A tyrosine on a short helical stretch of the target, endoribonuclease YbeY from Halonatronomonas betaini, stands beside strands that mix hydrophobic and acidic side chains. A helical minibinder of 81 residues is modelled against this site. All structures and effects on binding described here are computed, and none is measured.

Target sequence: MLNNLIDDERLDSNLLADLKELADNLLLDKSINDAEISITFVGNSKIKELNKTYRDKDEVTDVLSFPIDEELLGEVIISLPRALEQAKDYGHSLRREVGFLMVHGLLHILGYNHKSDADKAEMRKAEEELLEDHGFTR

Starting binder: DEEFERRVKLLVKALKEGDDEKARELFEYLFRNGKLFPDFGEVFKQALEELGIKDKKERKRIARKAFKFFREALEEFLRRQ

The two are predicted to dock like this:
């Protein structure tokens, strides 16, 4: 389920539909049929407040993941303004950046981590392949 | 945090017993007053084990109720102002 709480035309209905399809394809690729995940887009003020409350960091972040249990239930919260800034900084589209942040947050809900260099490389490869396969290219 | 762990255990017990009013109250407190994540899922799983809740269907039912209350609290937080 995707929730657009920042009324920004750059996150239009076509992009939201494509992001929903990307999330569904990720779950299908992992053979997950019973996951309940919510994805919510917010502004910098709200994500900073959440980051302070839950991580004791009084700063904006690009994505927060809130897993509830057993890696099947959770919320991914993404800052659209931060994603716009990062897309510019990295030299790719907003579509690519938001897709990446969503996939990254979803993988964290599903229990993926990147503590070791090998884990980081594996996770990054999986993110890149999924994004490319589903039209979220640089 | 001993108080955080104690309250999560009370939350799981309330969820198991169908005391939705108590569960919502406990979850709203945890949402507003604590560093709920990243530790919540781990502590939640520990509470299930300590209360002897082993059945996968029952664990999932309780977790879905917890997620429902999380989303209610989050939606209220996002609507503020």

Each step changes the binder and is compared with the reference, the best design up to that point.

Step 1 is p.Lys60His, at a helix 4 lysine that forms a salt bridge with target Asp34. Predicted affinity is essentially unchanged, and the reference stays. Histidine rests against target Leu72 and Leu73, which may offset the lost charge pair.

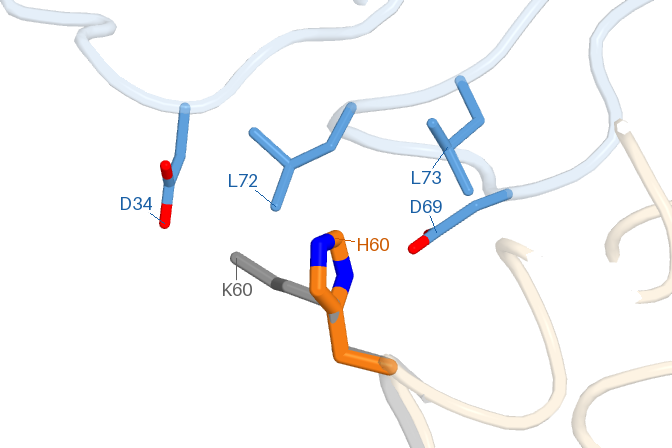
The p.Lys60His change, old side chain gray and new orange, with target Asp34, Leu72 and Leu73 in blue. In every panel, a dashed line is a polar contact in that particular model; a bond that most other predictions lack is treated as absent in the text.

In step 2, p.Phe67Ala/p.Arg71Lys replaces a ring lying across target Glu36, Ile68, Leu73 and Gly74, and an arginine bonded to target Ser38 and Glu75. The pair is predicted to diminish binding and is dropped. Alanine retains only target Ile68 and Leu73, while lysine turns to target Met1. Either reduced burial or lost polar bonds could be responsible.

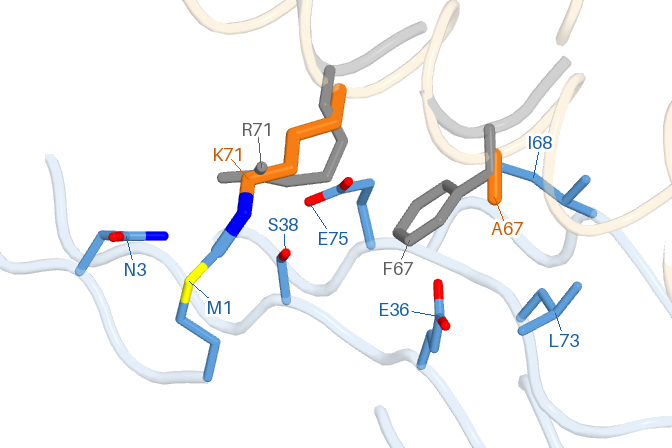
Changes p.Phe67Ala/p.Arg71Lys with target Met1, Glu36, Ser38, Ile68, Leu73 and Glu75.

Step 3, p.Gly41Ala/p.Lys60Arg, alters a helix 3 glycine that grazes target Pro67 and Ile68, and the lysine paired with target Asp34. This design is predicted to bind better and becomes the reference. Alanine meets target Pro67, Asp69 and Glu70; arginine bonds to the target's Asp34 backbone and pairs with its Glu36. Alanine may steady the helix and arginine offers more hydrogen-bond donors, but their contributions cannot be separated.

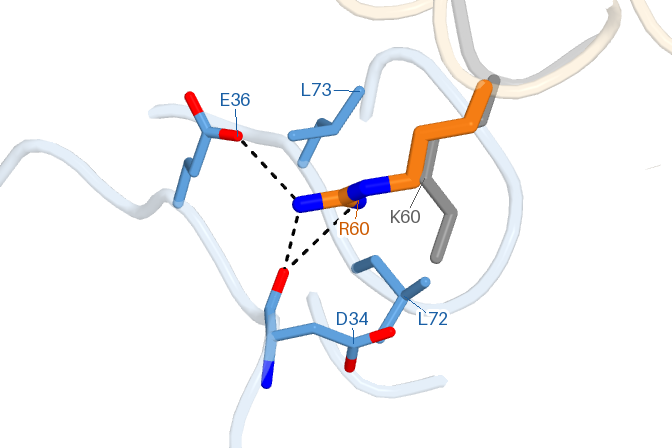
The p.Lys60Arg change beside target Asp34, Glu36, Leu72 and Leu73.

Step 4, p.Arg60Ala/p.Leu74Gln, exchanges that arginine and a leucine seated against target Leu50, Glu75 and Ile77. Predicted affinity is much lower, so neither change is kept. Alanine only brushes target Glu71, and glutamine leaves the leucine's partners to hydrogen-bond with target Asn3. Giving up both polar bonds and hydrophobic cover probably explains the fall.

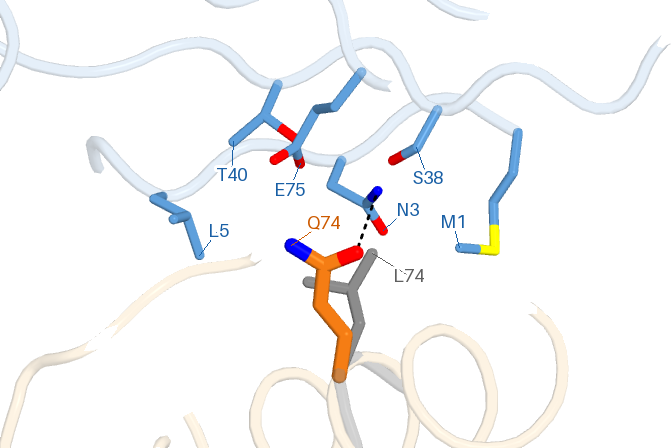
The p.Leu74Gln change, old binder overlaid on the new pose, with target Asn3, Leu5 and Glu75.

Step 5 makes p.Glu42Met/p.Phe44Met, at residues that skim target Glu70 and Ile68, respectively. The design is predicted to bind about as well, and the reference holds. Binder Met42 finds no lasting partner and Met44 remains marginal, suggesting that neither adds useful surface.

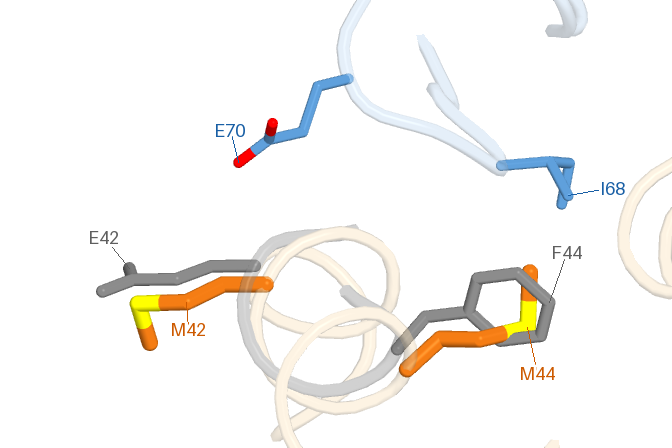
Changes p.Glu42Met/p.Phe44Met with target Ile68 and Glu70.

Step 6, p.Pro38Met, concerns a helix 3 proline with no stable hold on the target. The change is predicted to boost binding and is carried forward. Methionine reaches target Tyr54 and Phe66, while binder Phe37 and Ala41 gain contact with target Ile68. A flexible, nonpolar side chain plausibly fills unused space against the aromatic rings.

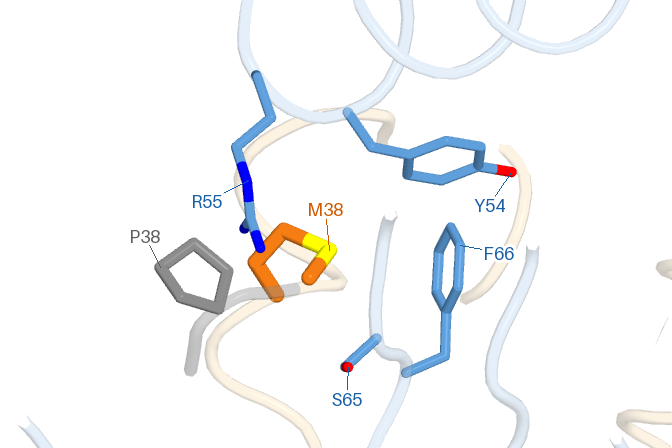
The p.Pro38Met change near target Tyr54, Arg55, Ser65 and Phe66.

Step 7 is p.Lys16Ala/p.Lys35Pro/p.Leu48Lys. Of these binder residues, only Lys35 engages the target, through a backbone-to-backbone hydrogen bond with Thr53. Predicted affinity is higher, and all three changes enter the reference. Proline leans on target Tyr54, the new lysine forms a salt bridge with target Asp69, and alanine stays out of the interface. The proline and lysine are the likelier contributors, though neither is tested alone.

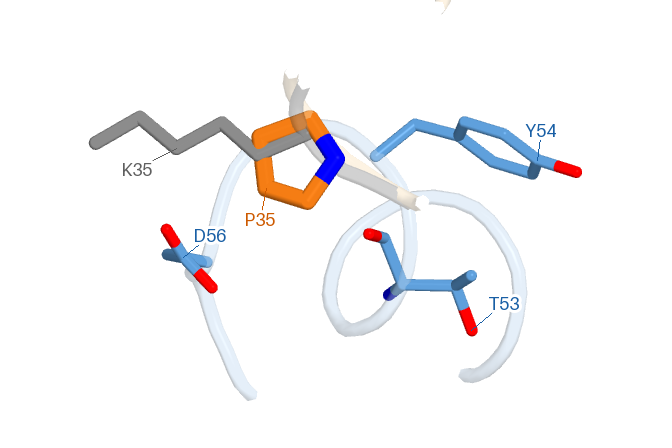
The p.Lys35Pro change with target Thr53, Tyr54 and Asp56.

Step 8, p.Phe37Trp/p.Phe67Met/p.Phe70Trp, swaps phenylalanines that surround target Ile68 and between them also touch target Glu36, Tyr54, Phe66 and Glu75. The result is predicted to bind worse and is set aside. Both tryptophans keep the old partners, and binder Trp70 adds a hydrogen bond to target Glu75, but methionine loses target Glu36. Binder Met38 and Ala41 also lose contacts, so the larger rings may disturb their neighbours.

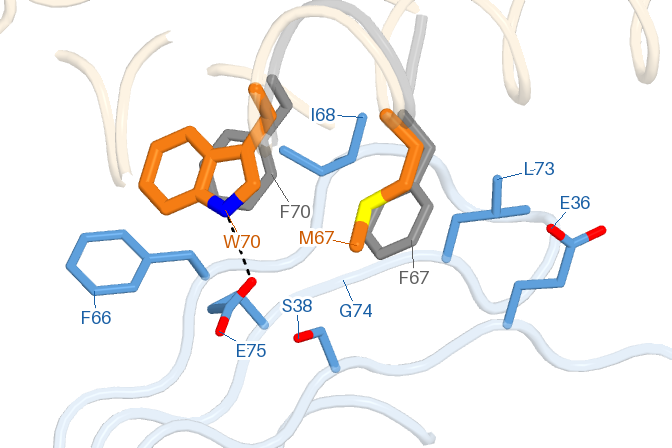
Changes p.Phe67Met/p.Phe70Trp among target Glu36, Phe66, Ile68, Leu73 and Glu75.

In step 9, p.Arg71Phe/p.Leu78Ala replaces the arginine bonded to target Ser38 and Glu75, and a leucine nestled among target Leu5, Val42 and Lys46. Together they are predicted to diminish binding sharply, and the reference stands. Phenylalanine lies against target Asn3, and alanine scarcely reaches the leucine's patch. The missing salt bridge and the uncovered nonpolar surface may both contribute.

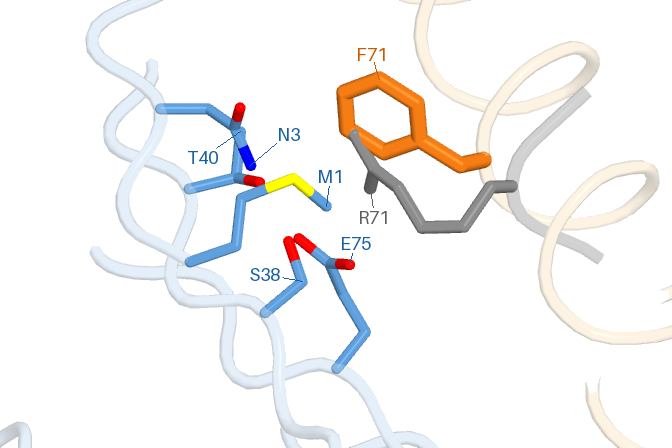
The p.Arg71Phe change with target Asn3, Ser38, Thr40 and Glu75.

Step 10 is p.Gly34Arg/p.Arg64His/p.Leu78Gln. The loop glycine grazes target Thr53 and Tyr54, the arginine pairs with target Glu36, and the leucine covers target Leu5, Val42 and Lys46. This variant is predicted to bind far worse and is discarded. Binder Arg34 lies along target Thr53 and Tyr54, histidine trades the salt bridge for a hydrogen bond, and glutamine keeps just a backbone bond to target Lys46. As in step 9, losing the leucine is a plausible but unisolated cause.

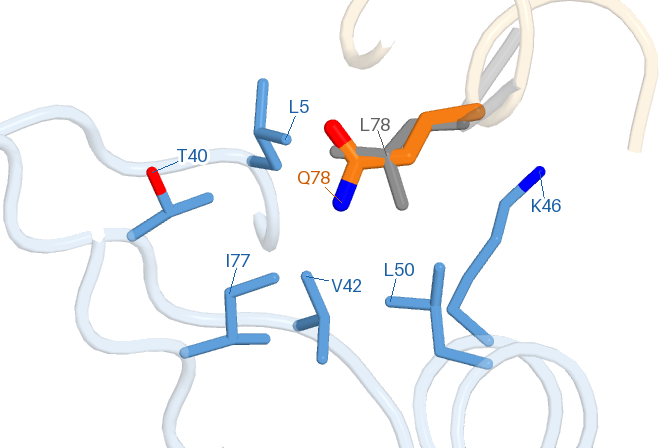
The p.Leu78Gln change beside target Leu5, Val42 and Lys46.

Step 11, p.Phe70Val, changes a helix 4 ring in contact with target Phe66, Ile68 and Glu75. Predicted affinity is far lower, so phenylalanine stays. Valine reaches only target Ile68, and binder Pro35, Phe37 and Phe77 lose contacts too. The short, branched side chain apparently cannot span this surface or support the packing around it.

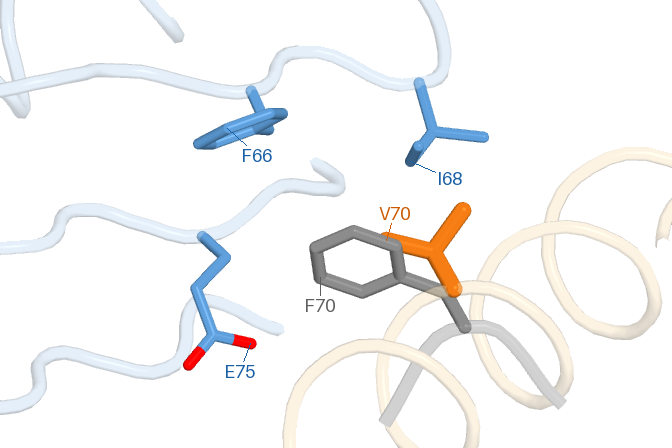
The p.Phe70Val change with target Phe66, Ile68 and Glu75.

Step 12, p.Arg59Asn/p.Arg71Pro, replaces arginines that form salt bridges with target Glu70 and Glu75, respectively. The combination is predicted to diminish binding and is not adopted. Neither new residue holds a target contact. Lost charge pairing is a likely reason, and proline may also strain helix 4.

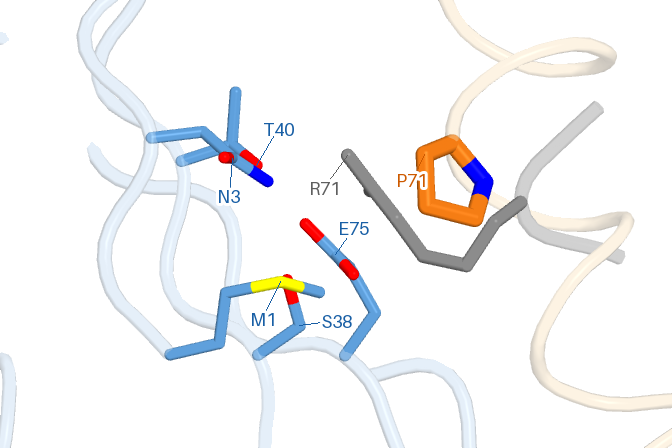
The p.Arg71Pro change near target Ser38, Thr40 and Glu75.

Step 13 makes p.Phe31Trp in helix 2, where phenylalanine touches target Tyr54 and bonds to it through the binder backbone. Predicted binding stays level, leaving the reference in place. Tryptophan adds a hydrogen bond to target Tyr54 and reaches target Phe66. The contacts do not explain why these additions bring no gain.

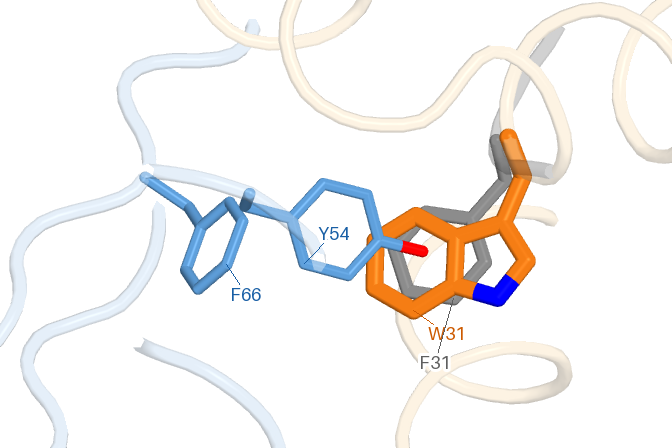
The p.Phe31Trp change with target Tyr54 and Phe66.

Step 14, p.Phe31Tyr/p.Ala41Ser, alters the same ring and the alanine against target Pro67 and Ile68. There is no clear shift in predicted affinity, and the reference is retained. Both new residues keep their predecessors' partners, so the added hydroxyls appear to be tolerated.

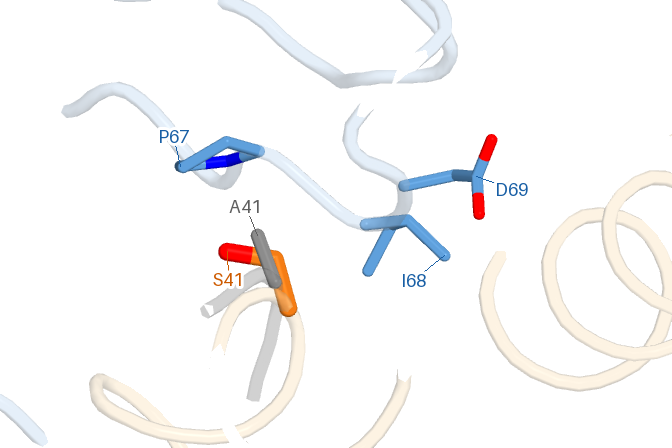
The p.Ala41Ser change beside target Pro67, Ile68 and Asp69.

In step 15, p.Phe77Tyr modifies a ring resting on the target helix at Glu49, Leu50 and Thr53. It is predicted to bind much like the reference, which stays. Tyrosine preserves those contacts and hydrogen-bonds to the target's Thr53 and Glu49 backbone. These bonds may merely replace ones made with water.

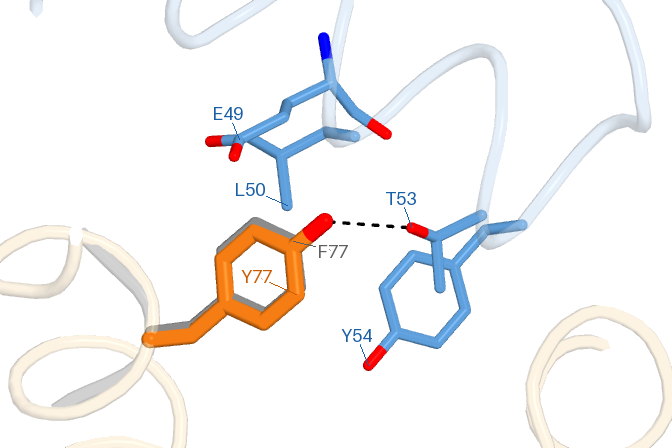
The p.Phe77Tyr change with target Glu49, Leu50, Thr53 and Tyr54.

Step 16 is p.Arg60Lys/p.Phe70His/p.Arg79Ala. Binder Arg60 now bonds to the backbone of target Asp34 and Glu71, the phenylalanine spans target Phe66, Ile68 and Glu75, and binder Arg79 brushes target Lys46. The set is predicted to bind much worse and is rejected. Lysine keeps only the bond to target Glu71, and alanine has no steady partner. Histidine retains the ring's contacts and bonds to target Tyr54, yet binder Phe31, Pro35 and Phe37 lose interactions. A polar ring may suit this patch poorly, although the accompanying changes could share the cost.

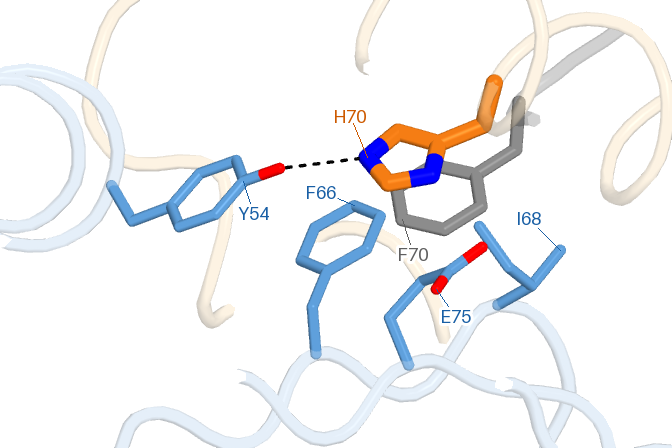
The p.Phe70His change among target Tyr54, Phe66, Ile68 and Glu75.

The best design overall is the reference from step 7, carrying p.Lys16Ala/p.Lys35Pro/p.Pro38Met/p.Gly41Ala/p.Leu48Lys/p.Lys60Arg. It is predicted to bind far better than the start, and its interface is modelled with confidence.

Final binder: DEEFERRVKLLVKALAEGDDEKARELFEYLFRNGPLFMDFAEVFKQAKEELGIKDKKERRRIARKAFKFFREALEEFLRRQ

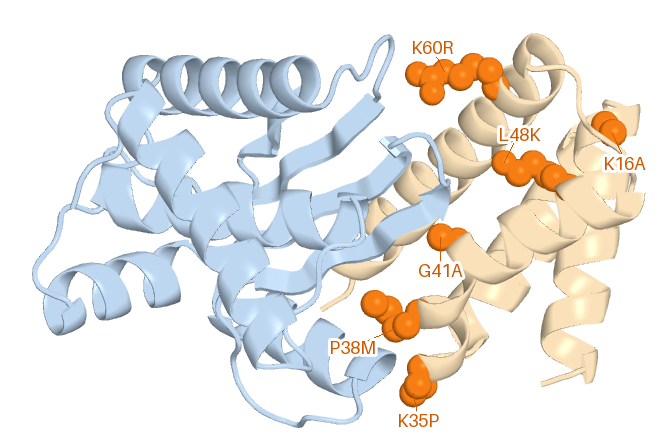
The final complex, target pale blue and binder pale orange, with side chains that differ from the start as orange spheres.

The predictions favor a binder that covers target Tyr54, Phe66 and Ile68 with nonpolar side chains. The clearest evidence is for binder Phe70 and Met38, each supported by a single change, with binder Phe37 and Phe67 alongside them. Combined changes also point to leucines at binder positions 74 and 78, facing target Ile77, Leu5 and Val42, and are consistent with proline at 35 and alanine or serine at 41.

Around this core, the predictions favor positive charge against the acidic target surface: binder Arg71 at target Glu75 and Ser38, binder Arg60 and Arg64 near target Asp34 and Glu36, and binder Lys48 and Arg59 at target Asp69 and Glu70. Their individual worth is less certain, since the support comes from grouped changes. Binder positions 31 and 77 accept the other aromatics tried, but extra hydrogen bonds there bring no predicted benefit. The changes to avoid are shrinking binder Phe70, enlarging several core rings at once, putting small or polar residues in place of those helix 4 leucines, and giving up binder Arg71.